# Reading a nanobody interface, swap by swap, against a PadR-family protein

The target is a PadR N-terminal domain-containing transcription regulator from Streptosporangiales, possibly one domain of the full protein. Its site is mostly helical and mixes charged and hydrophobic side chains.

Target sequence: MAPIRMTTSTIKVLEVLMDADSGDDMSVYGLDVVRKSSLGTGTVYPILSRLERIGWIRSHWDDSDTPGARRKFYALTGEGRAGIKEAFAARPGLVARRFAT

Starting nanobody: QVQLQESGGGLVQAGGSLRLSCTTSGFLDDFFRLSWFRQAPGEEREFVGRIAVLSDYTRYADSVKGRFTISRDNAKNTFYLQMNSLKTEDTAVYYCAALLMLNLKEYWGQGTQVTVSS

This is the structural model for those sequences.
Amino acid sequence: MAPIRMTTSTIKVLEVLMDADSGDDMSVYGLDVVRKSSLGTGTVYPILSRLERIGWIRSHWDDSDTPGARRKFYALTGEGRAGIKEAFAARPGLVARRFAT
Amino acid sequence: QVQLQESGGGLVQAGGSLRLSCTTSGFLDDFFRLSWFRQAPGEEREFVGRIAVLSDYTRYADSVKGRFTISRDNAKNTFYLQMNSLKTEDTAVYYCAALLMLNLKEYWGQGTQVTVSS
């Protein structure tokens, strides 16, 4: 049983995290995930929290001296990359449910 | 099983434009991301640009930002690279690639030659 549901919103968040993982930066700020996924903060941050709780991503503060305005950034873990692969292998046709014609 | 085929390559003068197409044998929404790469003779393959399928977020290499644009047409199972303001440095074989959600395998086209003359 997959530790997280692979909803459309979760997949959009994972798209942004996987793109960062493929680039030189390796990580991405939470507000950039919101912007790049075209989701709202009320959707994105619970998904990021769940992904971190299950160990698929890690985070740390990229802080200046301004507490409360600090930015948290996120990166996929090795467990996360493996978990994504297994979740899609276990749920073939997940994307096909968008259109049935 | 997944097949990708590039088309639209050719000879073009510097400053001109060209649009490449990549037609897939499957539905575009079955892919996680769709990408373009290029390789000049004697060089390693270079990332050009990528679009995330569900979010439509795009990323481009710095060398092509502002000149190249990725788009797609789901009805035709085809995605595109619009190349404007072409330079001789853009001369390369261009490859499309797509990461299939089902198995997380990247599938590649065979390449199409783009030659930019001065």

Both chains are numbered sequentially, without an antibody numbering scheme. Initially, the binder's CDR2 loop lies against target E15, D19 and K36, CDR3 meets the region around target F88, and CDR1 spans both areas. All structures and binding effects here are computed predictions, not measurements.

Each step modifies the template, the best design so far, and is judged against it. Residues belong to the binder unless marked as the target's.

## Step 1: N103->S

With N103->S, predicted binding weakens sharply. N103 in CDR3 only grazes target K85, yet the serine variant cannot be placed confidently on the target. So faint a contact does not explain the loss, and N103 stays.

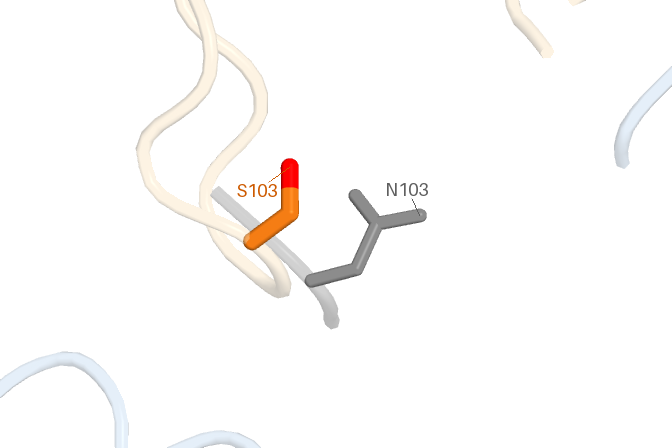
N103->S, with the old side chain gray and the new one orange; target residues, blue in other close-ups, are too distant to appear. Each close-up shows one of several predicted models, with close polar atoms joined by dashes; the text follows the consensus of the predictions, so the two can differ.

## Step 2: D29->W

D29->W is expected to leave binding about as it is. This CDR1 position trades a salt bridge to target R98 for packing against target A96 and F99, while F32 loses touch with target I11. The gains and losses may cancel. The template keeps D29.

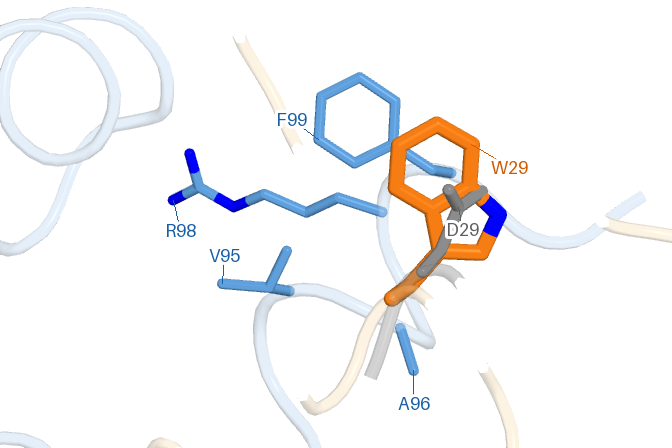
D29->W beside target V95, A96, R98 and F99.

## Step 3: R59->D and L102->I

In the event of R59->D and L102->I, affinity will probably decrease. In the template, R59 forms a salt bridge with target D19, and L102 rests on target P92. The variant's placement is uncertain. Aspartate could repel target D19, but neither swap is tested alone, and neither is kept.

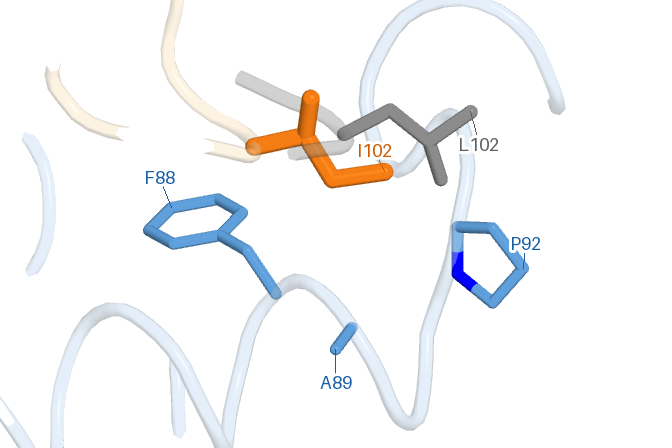
L102->I near target F88, A89 and P92.

## Step 4: L54->N

With L54->N, modelled binding weakens. L54 lies against target I11, K12 and E15, and its backbone hydrogen-bonds to that glutamate. No reliable pose emerges for asparagine, whose polar amide is probably a poor substitute against the carbon-rich parts of these side chains. L54 remains.

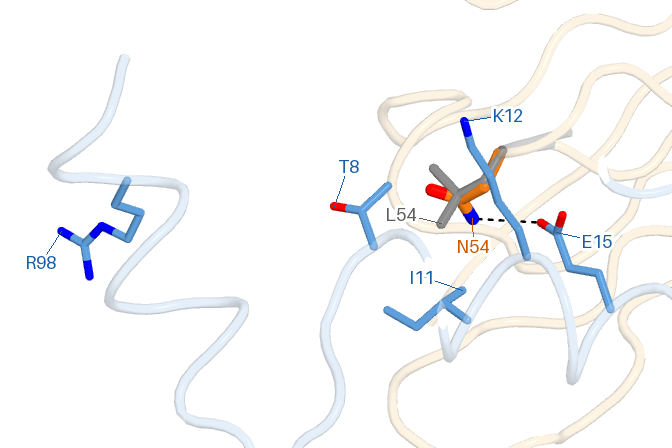
L54->N among target T8, I11, K12 and E15.

## Step 5: Y57->R and L102->F

Y57->R with L102->F is expected to weaken binding greatly. The original residues touch target K36 and P92, respectively, but their replacements' contacts are unresolved. Arginine beside lysine may bring repulsion, and phenylalanine may crowd CDR3. The pair is dropped.

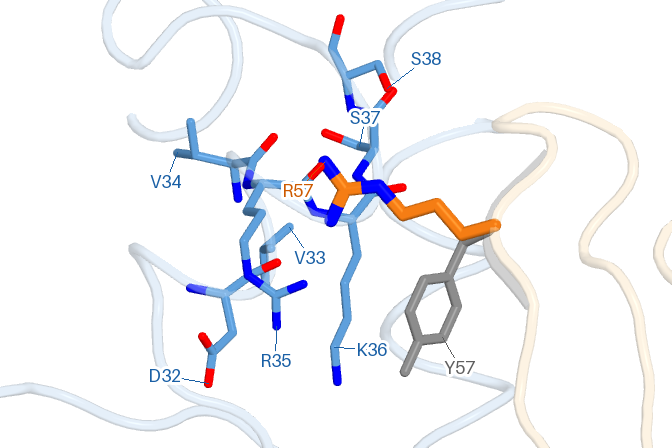
Y57->R laid onto the template's pose, near target R35, K36 and S37.

## Step 6: Y57->W

With Y57->W, affinity is predicted to increase. Tyrosine leans on target K36. Tryptophan keeps that contact, hydrogen-bonds to the same residue's backbone and reaches target V16 and D19. Its broader ring system seems to cover this surface better. This variant becomes the template.

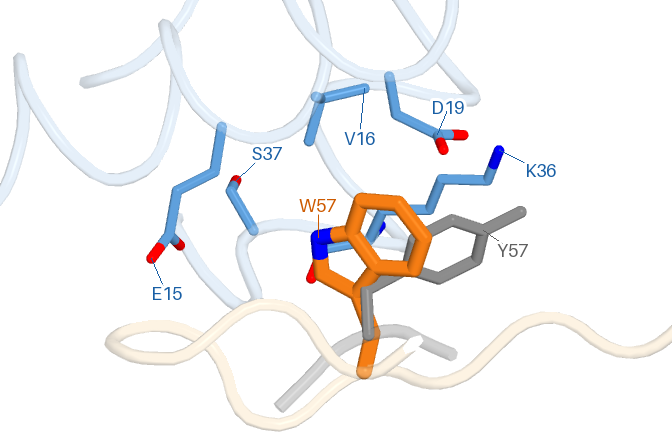
Y57->W beside target V16, D19 and K36.

## Step 7: S55->G and N103->S

With S55->G and N103->S, computed binding falls steeply. S55 hydrogen-bonds to target E15 through both backbone and side chain and touches target S37, while N103 skims target K85. The variant has no dependable pose and is discarded. N103->S is already very costly alone, so this says little about glycine.

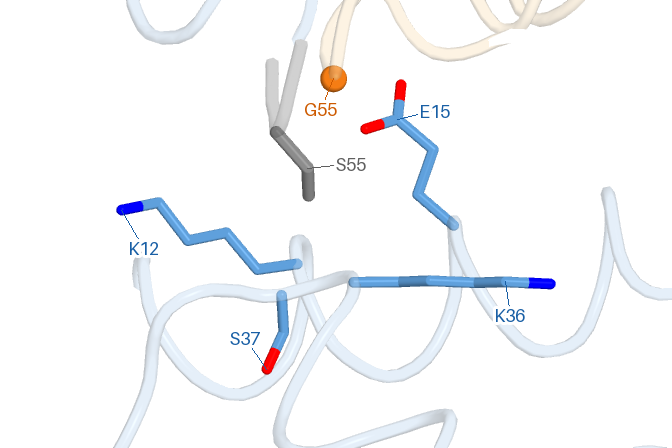
S55->G near target K12, E15, K36 and S37.

## Step 8: S55->R and L102->I

S55->R with L102->I is expected to weaken binding severely. S55 sits against target E15 and S37, whereas L102 now only brushes target K85, F88 and A89. The new contacts are uncertain, but arginine may be too long for serine's space, despite the acid nearby. Neither swap is retained.

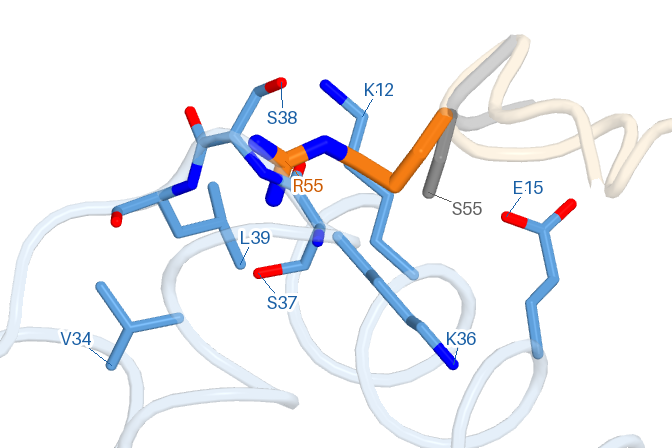
S55->R overlaid on the template's pose, near target K12, E15 and S37.

## Step 9: R33->I and W57->L

In the event of R33->I and W57->L, affinity will probably drop sharply. R33 hydrogen-bonds to target S22 and the backbone of target M18, and W57 to the backbone of target K36. Neither new side chain can make such bonds, and leucine offers less packing surface than tryptophan. Either loss could matter. No convincing pose results, and the template stands.

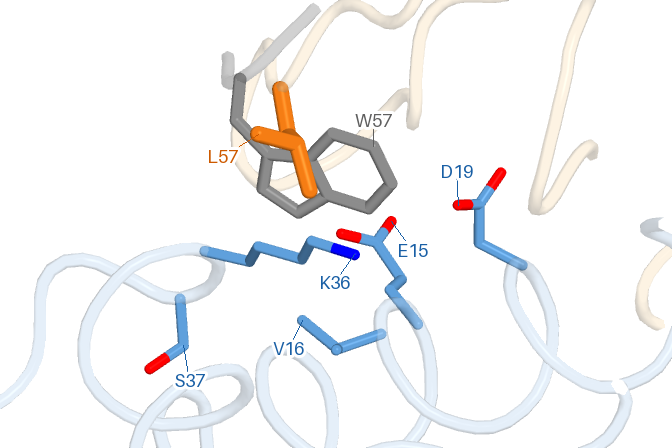
W57->L beside target V16, D19 and K36.

## Step 10: F32->L

With F32->L, predicted binding improves. Phenylalanine contacts target I11, E15, I84 and F88, while leucine meets target E15, M18 and F88.

The binder also shifts. S55 gains a hydrogen bond to the backbone of target K36, W57 reaches target R35, and L104 reaches target F88. Meanwhile, R33 loses its bond to the backbone of target M18, and the backbones of L54 and S55 release target E15. The smaller side chain may let the loops settle better overall. L32 joins the template.

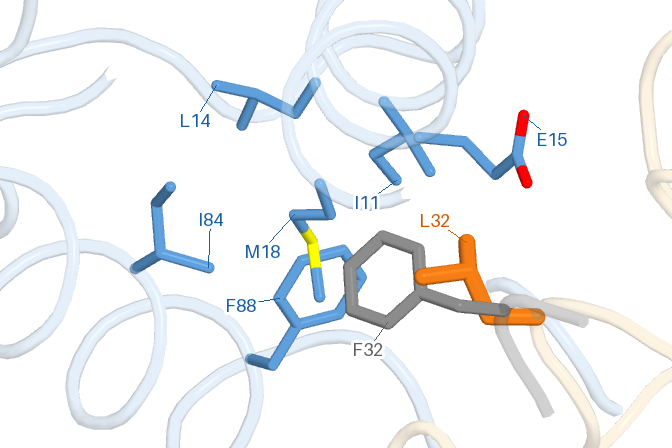
F32->L among target I11, E15, M18, I84 and F88.

## Step 11: R33->Y and W57->F

R33->Y with W57->F is expected to improve binding. R33 has only glancing contacts by now, whereas tyrosine lies against target E15, M18 and D19 and hydrogen-bonds to the backbone of both acids. Position 57 goes from touching target R35 and K36 to covering target E15, V16, D19 and K36.

L54 and S55 regain their backbone bonds to target E15, and S55 exchanges its bond to the backbone of target K36 for one to that of target K12. The rings plausibly fit this helix well together, though their contributions cannot be separated. Both are carried forward.

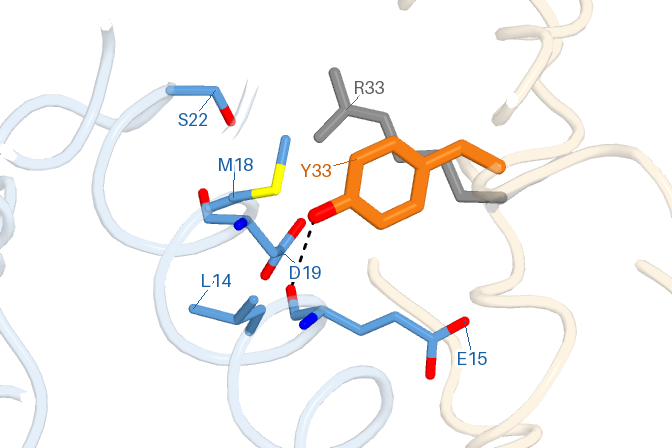
R33->Y beside target E15, M18, D19 and S22.

## Step 12: A52->K

In the event of A52->K, affinity will probably decrease greatly. Alanine sits directly against target E15. Lysine offers a complementary charge, but the variant finds no trustworthy pose, suggesting too little room for a long side chain. A52 stays.

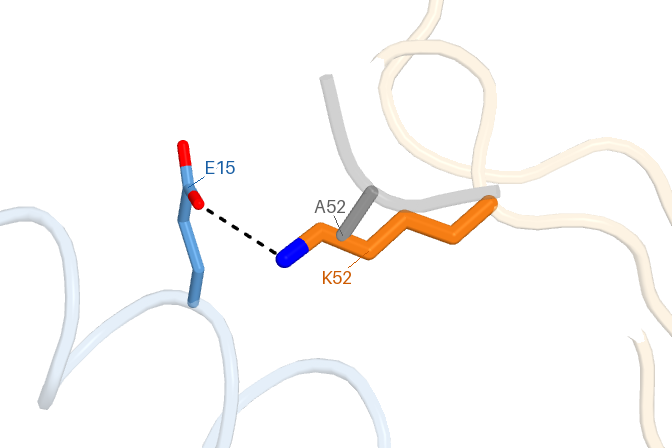
A52->K beside target E15.

## Step 13: D29->W and F57->M

With D29->W and F57->M, modelled binding weakens greatly. D29 now has no stable partner, while F57 covers target E15, V16, D19 and K36. The new contacts are unresolved. Since D29->W is roughly neutral in an earlier template, losing the ring at 57 is the likelier cause. Both swaps are dropped.

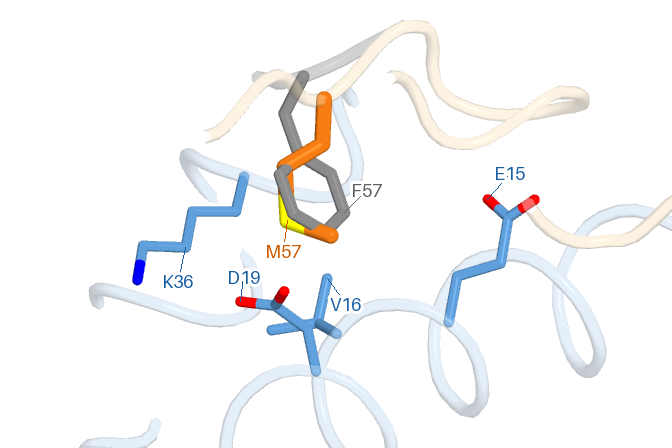
F57->M among target E15, V16, D19 and K36.

## Step 14: D30->Y and L54->Y

D30->Y with L54->Y is expected to weaken binding sharply. D30 lightly brushes target R98, while L54 fits against target I11 and K12, its backbone bonded to target E15. Tyrosine at 54 might disrupt that fit, but paired swaps and an uncertain pose leave the cause open. The template is unchanged.

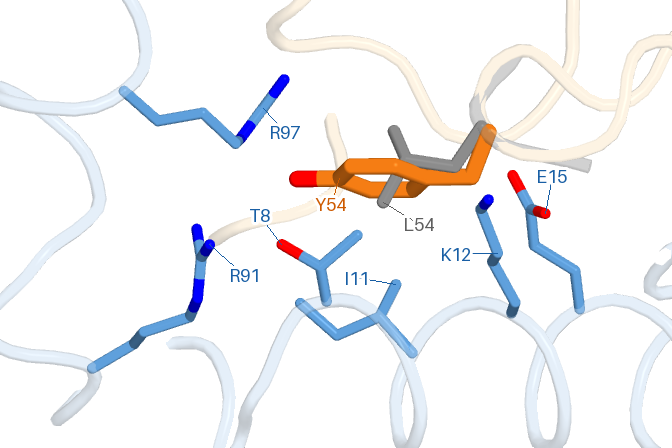
L54->Y laid onto the template's pose, near target I11, K12 and E15.

## Step 15: D30->S and S55->Q

After D30->S and S55->Q, affinity will probably fall a long way. D30 makes marginal contact with target R98, whereas S55 hydrogen-bonds to target E15 and the backbone of target K12. The variant cannot be positioned reliably. Glutamine, like arginine, may overfill position 55, although neither is tested alone. The pair is set aside.

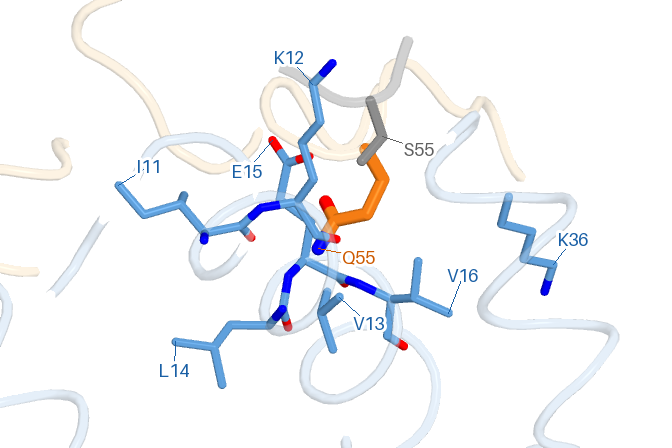
S55->Q overlaid on the template's pose, near target K12, E15 and V16.

## Step 16: Y33->E

With Y33->E, computed binding weakens severely. The swap removes the ring lying on target E15, M18 and D19, and no clear pose remains. Lost packing and a negative charge beside those acids are both plausible causes. Y33 is retained.

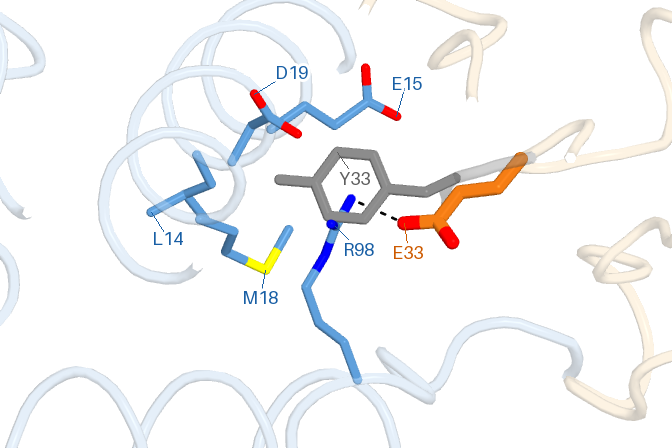
Y33->E beside target E15, M18 and D19.

## Step 17: A52->G and M101->S

A52->G with M101->S is expected to weaken binding greatly. A52 touches target E15, and M101 nestles against target I11 and F88. The variant's contacts are unclear, but both swaps remove nonpolar surface, and glycine may also loosen CDR2. Neither is adopted.

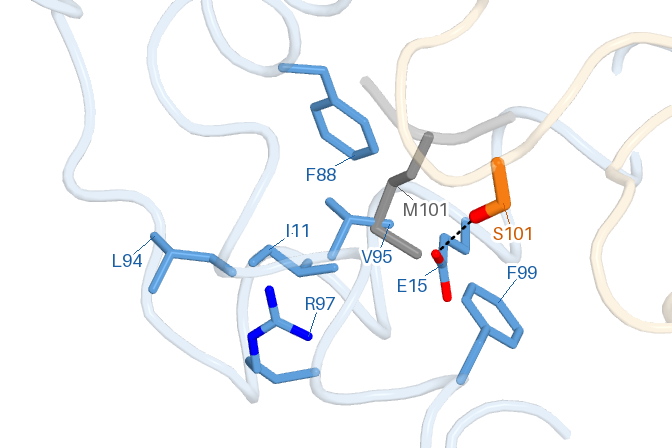
M101->S near target I11, F88, L94 and V95.

## Step 18: S55->A and D56->G

In the event of S55->A and D56->G, affinity will probably increase. Alanine gives up serine's side-chain hydrogen bonds but keeps the backbone bond to target E15 and rests against target K12 and S37. Position 56 has no lasting target contact before or after. Small size may matter more than a hydroxyl at 55, or glycine may ease the loop's turn. Both swaps enter the template.

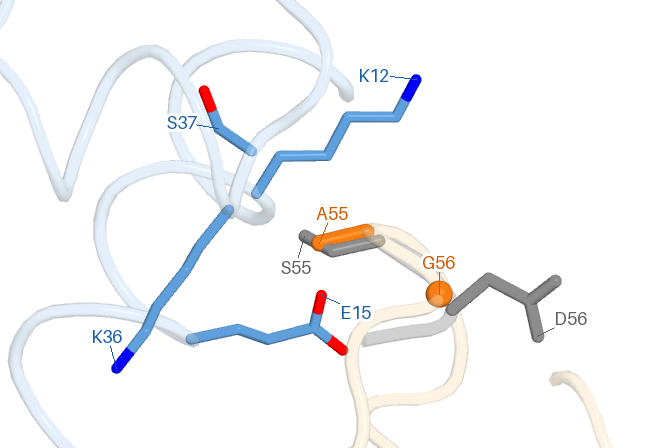
S55->A and D56->G near target K12, E15, K36 and S37.

## Step 19: N103->D

With N103->D, predicted binding holds roughly steady. Both residues just graze target K85. Aspartate resembles asparagine in shape, as serine does not, so shape may matter to the loop itself. N103 stays.

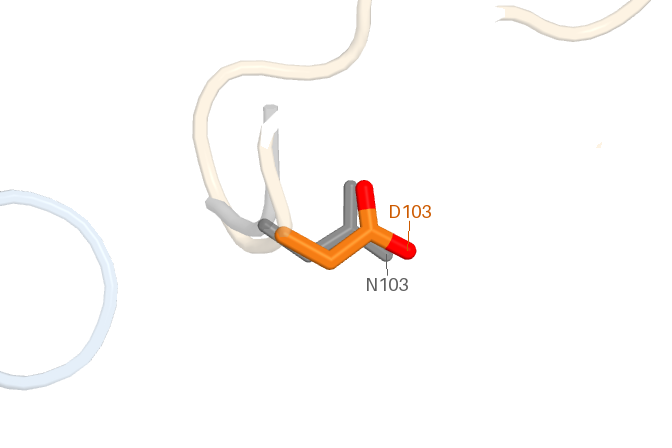
N103->D, with no target residue near enough to draw.

## What this target wants from a binder

The best design comes from step 18. It carries F32->L, R33->Y, S55->A, D56->G and Y57->F, and is predicted to bind far better than the start.

Final sequence: QVQLQESGGGLVQAGGSLRLSCTTSGFLDDFLYLSWFRQAPGEEREFVGRIAVLAGFTRYADSVKGRFTISRDNAKNTFYLQMNSLKTEDTAVYYCAALLMLNLKEYWGQGTQVTVSS

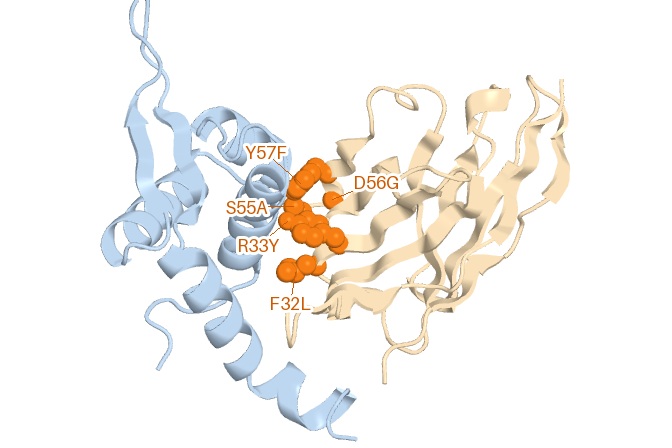
The final complex, with the target pale blue, the binder pale orange and side chains that differ from the start as orange spheres.

The predictions favor a close fit around target E15, which accepts hydrogen bonds from the backbone of binder positions 53 to 55. That fit goes with alanine at 52, leucine at 54, and a small residue at 55, best as alanine paired with glycine at 56. Along the same target helix, they favor leucine over phenylalanine at 32 and aromatic rings at 33 and 57, while R50 and R59 form salt bridges with target D19.

Nonpolar M101, L102 and L104 cover the hydrophobic surface that includes target I84, F88, L94 and V95, and F27 and D30 meet target R98, though none of these positions is tested alone. Position 103 suits asparagine or aspartate.

The predictions argue against lysine at 52, glutamate at 33, asparagine at 54 and serine at 103. Paired swaps also caution, less firmly, against long side chains at 55, nonaromatic ones at 57 and an acid at 59. Near target E15, an opposite charge appears to be no substitute for a side chain that fits.